# A nanobody against a winged helix-turn-helix regulator

The target is a bacterial winged helix-turn-helix transcriptional regulator, possibly just one domain of it: MKKPNKDAVGGPVALTCRSEETGPLRDLLAKIGDKWSILLMVSLSRRPGYRARFSELQRLIDGISQRMLTTTLRQLERDGLLSRHVFAEVPPRVEYELTPLGLSLLEPMRTLVHWIGSNWDVIKEARVGFDHRIR

The starting nanobody is: QVQLVESGGGLVQPGGSLRLSCAASGFTFEDYIMNWVRQPPGKGLEWVSDIDQDGDYKTYVDSVEGRFTIIRDNDKKMVYLQMTSLKTEDTAVYYCAKDNYDDENDYLTHEGQGTQVTVSS

Predicted starting complex, target first:
Amino acid sequence: MKKPNKDAVGGPVALTCRSEETGPLRDLLAKIGDKWSILLMVSLSRRPGYRARFSELQRLIDGISQRMLTTTLRQLERDGLLSRHVFAEVPPRVEYELTPLGLSLLEPMRTLVHWIGSNWDVIKEARVGFDHRIR
Amino acid sequence: QVQLVESGGGLVQPGGSLRLSCAASGFTFEDYIMNWVRQPPGKGLEWVSDIDQDGDYKTYVDSVEGRFTIIRDNDKKMVYLQMTSLKTEDTAVYYCAKDNYDDENDYLTHEGQGTQVTVSS
């Protein structure tokens, strides 16, 4: 019996150094930090029913290319954070919708973005100080 | 102008296989998600499958999952639907369709005449 609950329970997120346990976490964290993924999920969250058409999203997300938007949508769909719906109309209509899982991720993301924005000046000063010493 | 030309349909017995082809022209093929839709006799259109721009991510309607495979070849500007274990309910006209991304038309565009698949003993 060597499972100590003292070292892994120091905070609400008990990250370990094992590669198998950090691989999926690292992949998800990379998506949370991805500019287009953040903007896309936030844009969807502000739409009625958390739904939008592709062209609406492209207009809402300044500077996103068609290929980047389709790639981002596919990646979020793969992770279950949004869904693509094809409605049987003539012609068939397509919408994208934030899933309950995707919606639940927005609050942690918003909190992280707020922290970054609030501390950016301090971080910049630290970078300048570091770069001056290395010069 | 967008052109989508389907082929490869035919008459086949239940349990049989067919491969449908779609030749695409008139747009930057590799920038679009491509789809197969079908229209059974006397019914509306039903979405069947889609494939992302690189061919890495594919989705299917539940009734064909495990039996159909969507494939694309960006060099030849072709989309395929490999169908196996065909059932009578798969009888339909099959169309390939392009996602539409312009301001006014967030729809699938199916421009071709389609190709008839008939599964009958």

The target's site is rich in arginine. Its helices present R59, R67, R74 and R78 alongside F54, S55, Q66 and T70, its strands supply R84, V86, R93 and V94, and its loops add R53, P91 and P92.

Every structure and outcome here is a computational prediction, with no laboratory measurement behind it. Numbering runs sequentially along each chain, without an antibody scheme. Each substitution is made in the current lead, initially the starting nanobody, and judged against it.

## CDR3 and CDR1 against the helices

Problem: Binder Y101, in CDR3, rests against target F54, Q66 and T70. Would dropping Y101R from the panel mean missing a better binder?

Solution: No, predicted binding declines. No reliable pose emerges, though a positive charge may be a poor replacement for a ring on this basic surface.

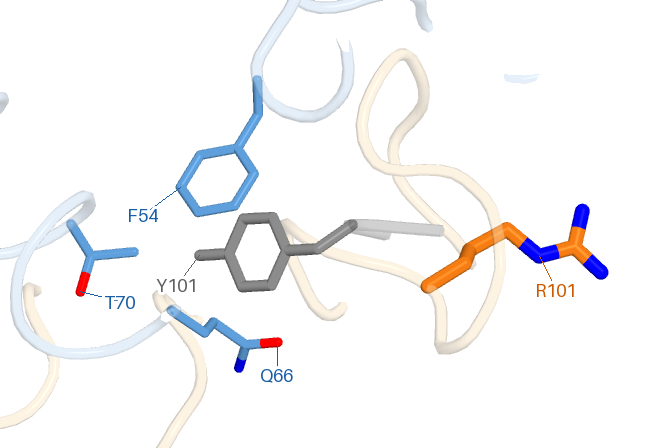
Y101R is overlaid on the earlier pose, with the old side chain gray, the new one orange, and target F54, Q66 and T70 blue. Dashes in these pictures mark polar contacts in a single prediction; the description keeps to bonds found in a majority of the models.

Problem: Nearby, binder D103 forms a salt bridge with target R59. Does D103W weaken or strengthen binding?

Solution: It weakens predicted binding and leaves the pose uncertain. Losing the charge pair is a plausible cause.

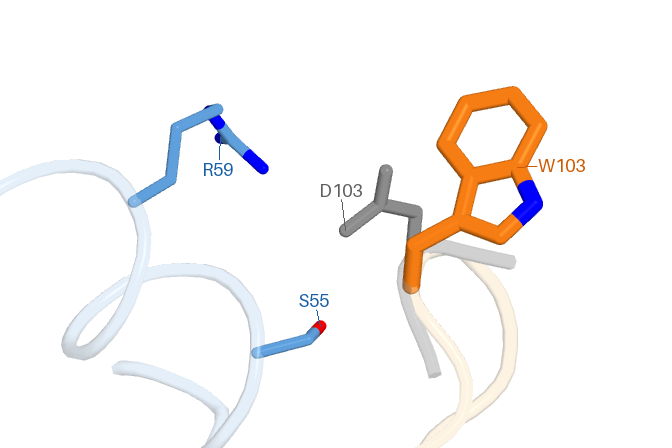
D103W is shown with target S55 and R59.

Problem: Binder I33, in CDR1, only grazes target R84 and Y96. Can I33D be regarded as beneficial?

Solution: Yes, it is predicted to help, and this design becomes the current lead. D33 forms a salt bridge with target R74, while binder D50 gains packing against R84 and binder Y57 against Q75. An underused hydrophobic position now complements the target's charge, which probably explains the gain.

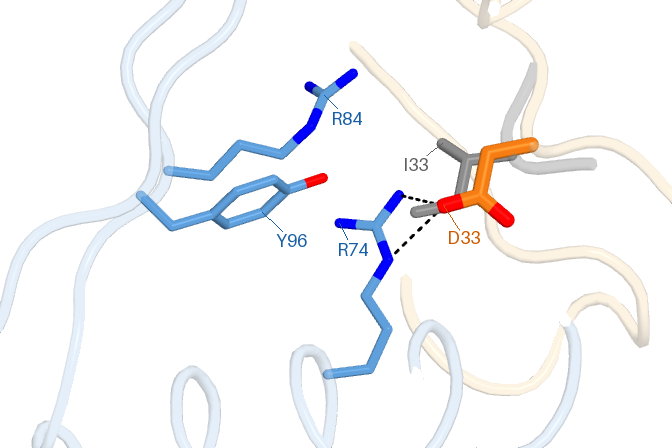
I33D is shown with target R74, R84 and Y96.

Problem: Back in CDR3, Y101I replaces the ring lying against target F54, Q66 and T70. Would we lose a better binder by skipping it?

Solution: No, computed binding falls sharply. The design cannot be placed with confidence; a short, branched side chain may be unable to cover the same surface.

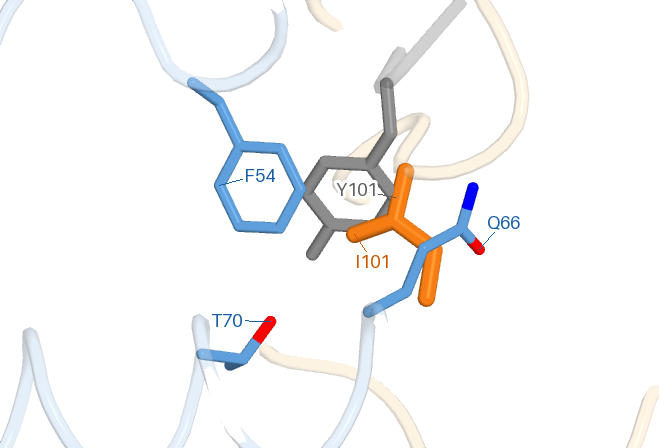
Y101I is shown with target F54, Q66 and T70.

Problem: Binder D106 contacts target R53 and hydrogen-bonds to both the backbone and side chain of S55. Does D106T loosen or tighten binding?

Solution: The prediction is much looser binding, without a dependable pose. Threonine, being neutral, probably cannot reproduce the carboxylate's hydrogen bonds.

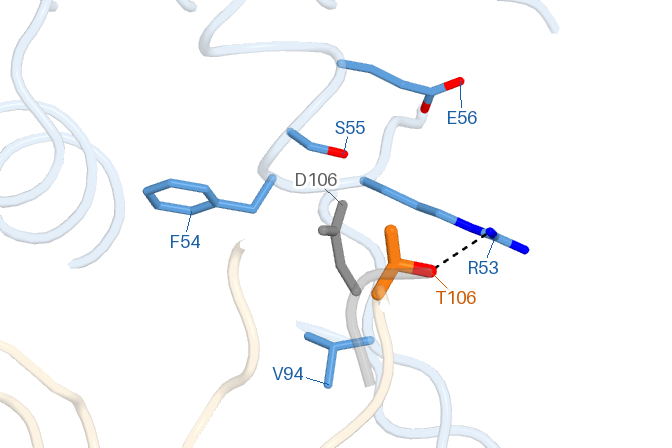
D106T is shown with target R53, F54, S55, E56 and V94.

## The target's proline loop and the patch around R74

Problem: Binder Y107 lies against target P91, P92 and R93. Does Y107W benefit engagement of the target?

Solution: No, it is predicted to be strongly detrimental. With no trustworthy pose, we can only suspect that the larger ring crowds this loop.

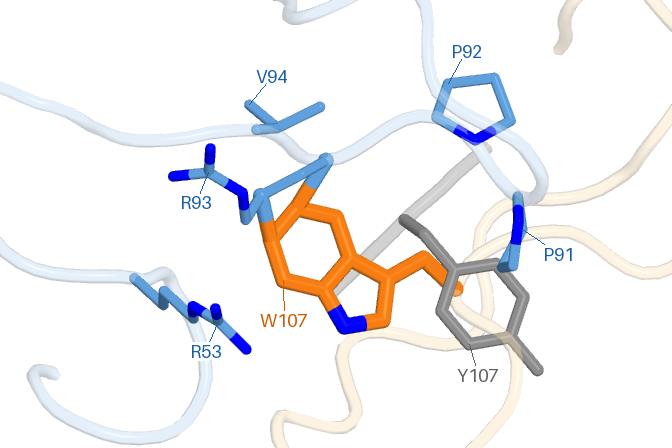
Y107W is shown with target R53, P91, P92, R93 and V94.

Problem: Binder Y57, in CDR2, leans on target R74, Q75 and R78. If I set Y57R aside, am I overlooking a better binder?

Solution: No, expected binding is far poorer, and the pose is unresolved. Repulsion from the two target arginines is a likely reason.

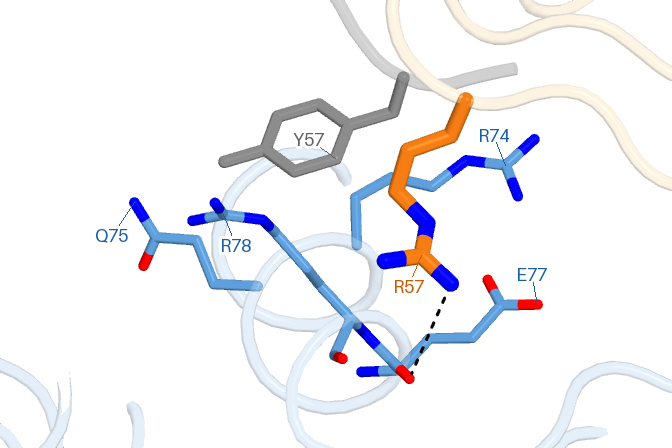
Y57R is shown with target R74, Q75, E77 and R78.

Problem: Y107M exchanges the ring beside target P91, P92 and R93 for a flexible chain. Is binding weaker or stronger?

Solution: It is modelled as weaker. M107 still meets both prolines but loses R93, so it may retain the cost of fitting a long side chain here with less packing in return.

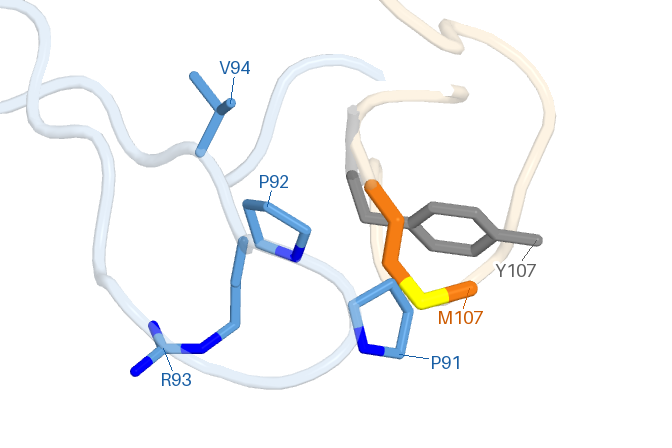
Y107M is shown with target P91, P92, R93 and V94.

Problem: Y107G removes the side chain from that same patch altogether. Can we count this as helpful?

Solution: Yes, predicted binding improves, and Y107G joins I33D in the current lead. G107 only brushes the target. Binder D106 gains a backbone hydrogen bond to target R53 and binder H110 settles against P92, while binder L45 and Q53 lose their packing on P92 and T70, respectively. Glycine may let CDR3 seat itself better, outweighing those losses.

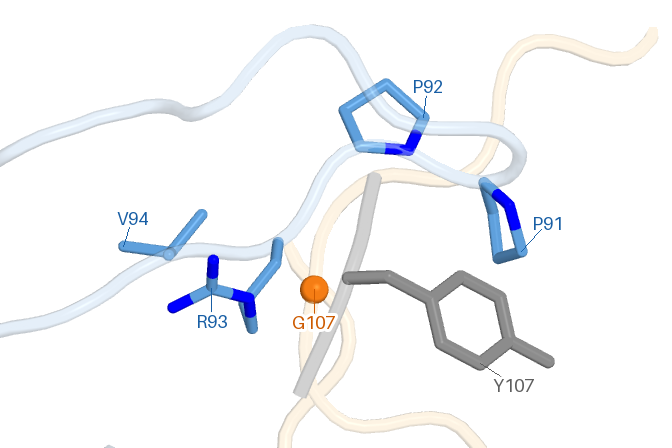
Y107G is shown with target P91, P92, R93 and V94.

Problem: Y57F takes the hydroxyl off the ring touching target R74, Q75 and R78. Would omitting it cost us a better binder?

Solution: No, it is predicted to bind about as well, so the current lead stands. F57 keeps the same partners, suggesting that the hydroxyl adds little.

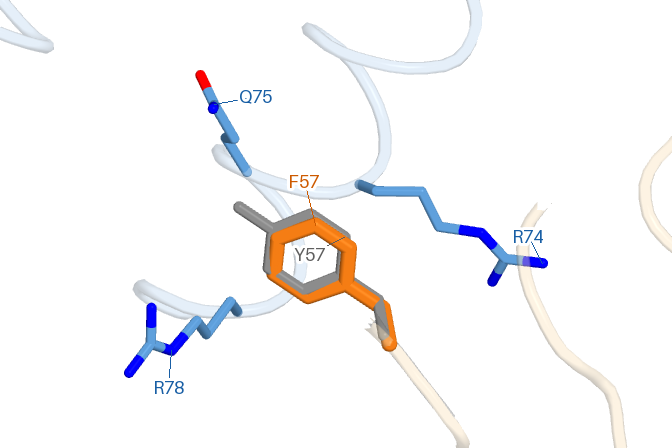
Y57F is shown with target R74, Q75 and R78.

Problem: Binder D50, at the edge of CDR2, makes salt bridges with target R74 and R84. Does D50Y weaken or strengthen the interaction?

Solution: It greatly weakens computed binding, and no convincing pose remains. A bulky neutral ring would forfeit both bridges and may crowd the arginines.

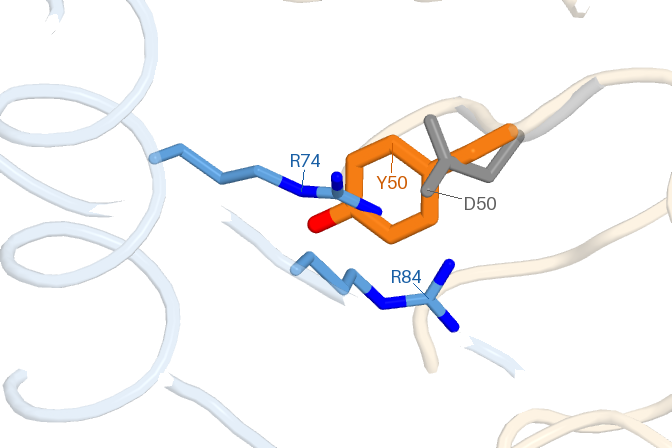
D50Y is overlaid on the earlier pose beside target R74 and R84.

## Along the helical face from Q66 to R78

Problem: Binder E30, in CDR1, has a backbone hydrogen bond with target R67. Is E30D an advantage?

Solution: No, it is inconsequential in the prediction and is not carried forward. The bond persists, presumably because a backbone contact depends little on side-chain length.

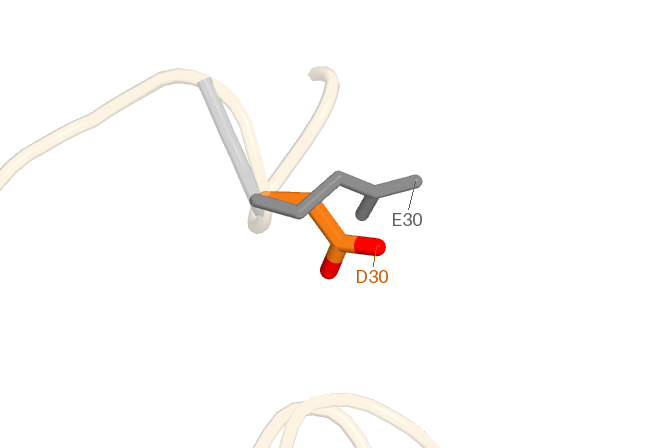
E30D is shown with no target residue near enough to draw.

Problem: Y101F removes the hydroxyl from the ring against target F54, Q66 and T70. Would discarding it mean passing over a better binder?

Solution: No, predicted binding drops steeply. F101 keeps the same partners, and binder Y32 gains contact with Q66, but binder D50 loses packing on R84 and binder D103 its hydrogen bond to S55. The hydroxyl seems important, although these contacts do not explain so large a decline.

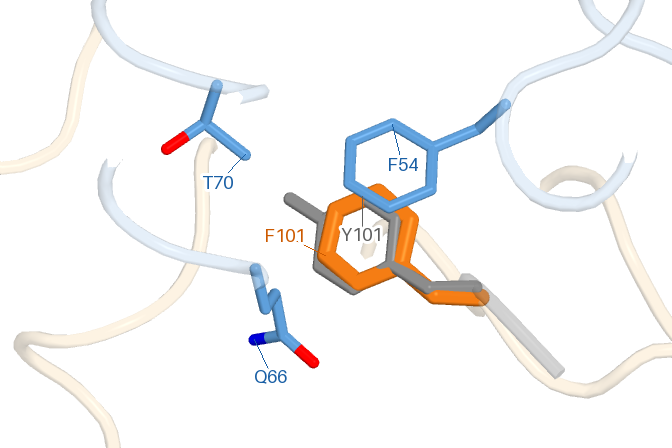
Y101F is shown with target F54, Q66 and T70.

Problem: Y57I swaps the ring on target R74, Q75 and R78 for a branched aliphatic group. Does binding fall or rise?

Solution: It is predicted to rise, and Y57I enters the current lead. I57 touches the same residues, so the contacts leave the gain unexplained. A compact hydrophobe may fit the arginines' aliphatic stems better.

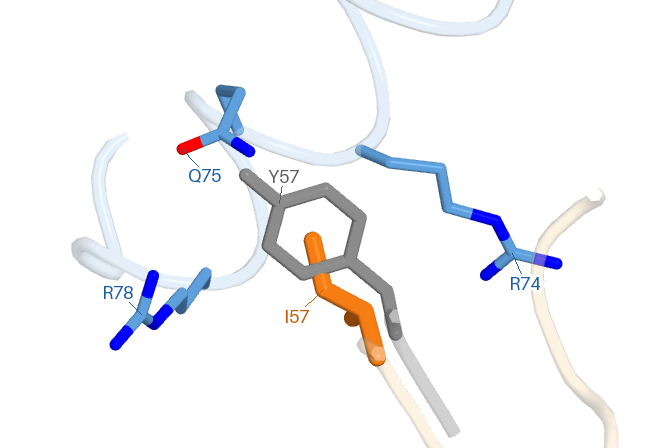
Y57I is shown with target R74, Q75 and R78.

Problem: Binder D54, in CDR2, forms a salt bridge with target R67. Can D54Y be considered favorable?

Solution: No, modelled binding suffers badly, and the pose is doubtful. The likely cost is the charge pair, which tyrosine cannot supply.

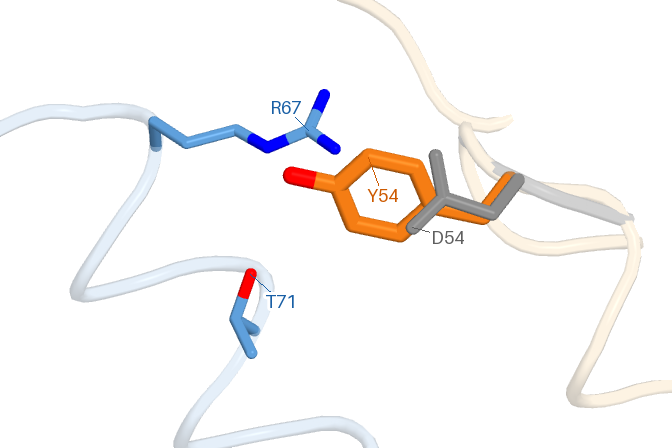
D54Y is overlaid on the earlier pose beside target R67 and T71.

Problem: Binder D102, in CDR3, makes only glancing contact with target S55. Would leaving out D102L sacrifice a better binder?

Solution: No, predicted binding is far worse, with no credible pose. So faint a contact cannot account for this; the aspartate may support the loop's shape or its attraction to a basic surface.

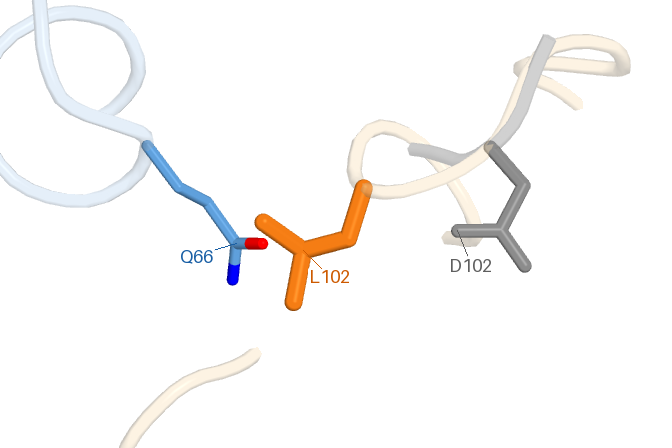
D102L is overlaid on the earlier pose beside target Q66.

## The whole interface

The best design of the series carries I33D, Y57I and Y107G: QVQLVESGGGLVQPGGSLRLSCAASGFTFEDYDMNWVRQPPGKGLEWVSDIDQDGDIKTYVDSVEGRFTIIRDNDKKMVYLQMTSLKTEDTAVYYCAKDNYDDENDGLTHEGQGTQVTVSS

Its predicted binding is far better than that of the starting nanobody, and its interface is modelled with moderate confidence.

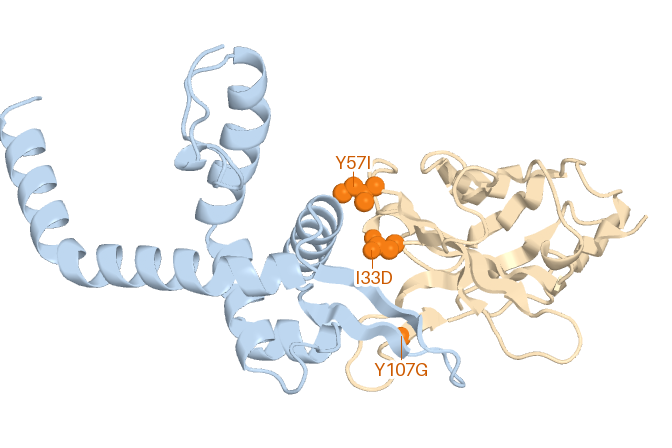
The final complex shows the target in pale blue and the binder in pale orange, with side chains that differ from the start as orange spheres.

The predictions favor an acidic binder face matched to the target's arginines: D33 with R74, D50 with R74 and R84, D54 with R67, and D103 with R59. Binder D99 also pairs with R84, while W47 and L108 cover target V86, though none of these is varied here. In CDR3, the predictions favor aspartate at 106 for hydrogen bonds to target S55, aspartate at 102 despite its scant contact, and tyrosine at 101, where even phenylalanine falls far short.

Among the residues tried, compact, hydrophobic isoleucine does best at binder position 57, and glycine at 107. The predictions argue against trading the binder's interface aspartates for neutral side chains, placing positive charge near the target's arginines, or putting bulk at 107 beside the target's proline loop.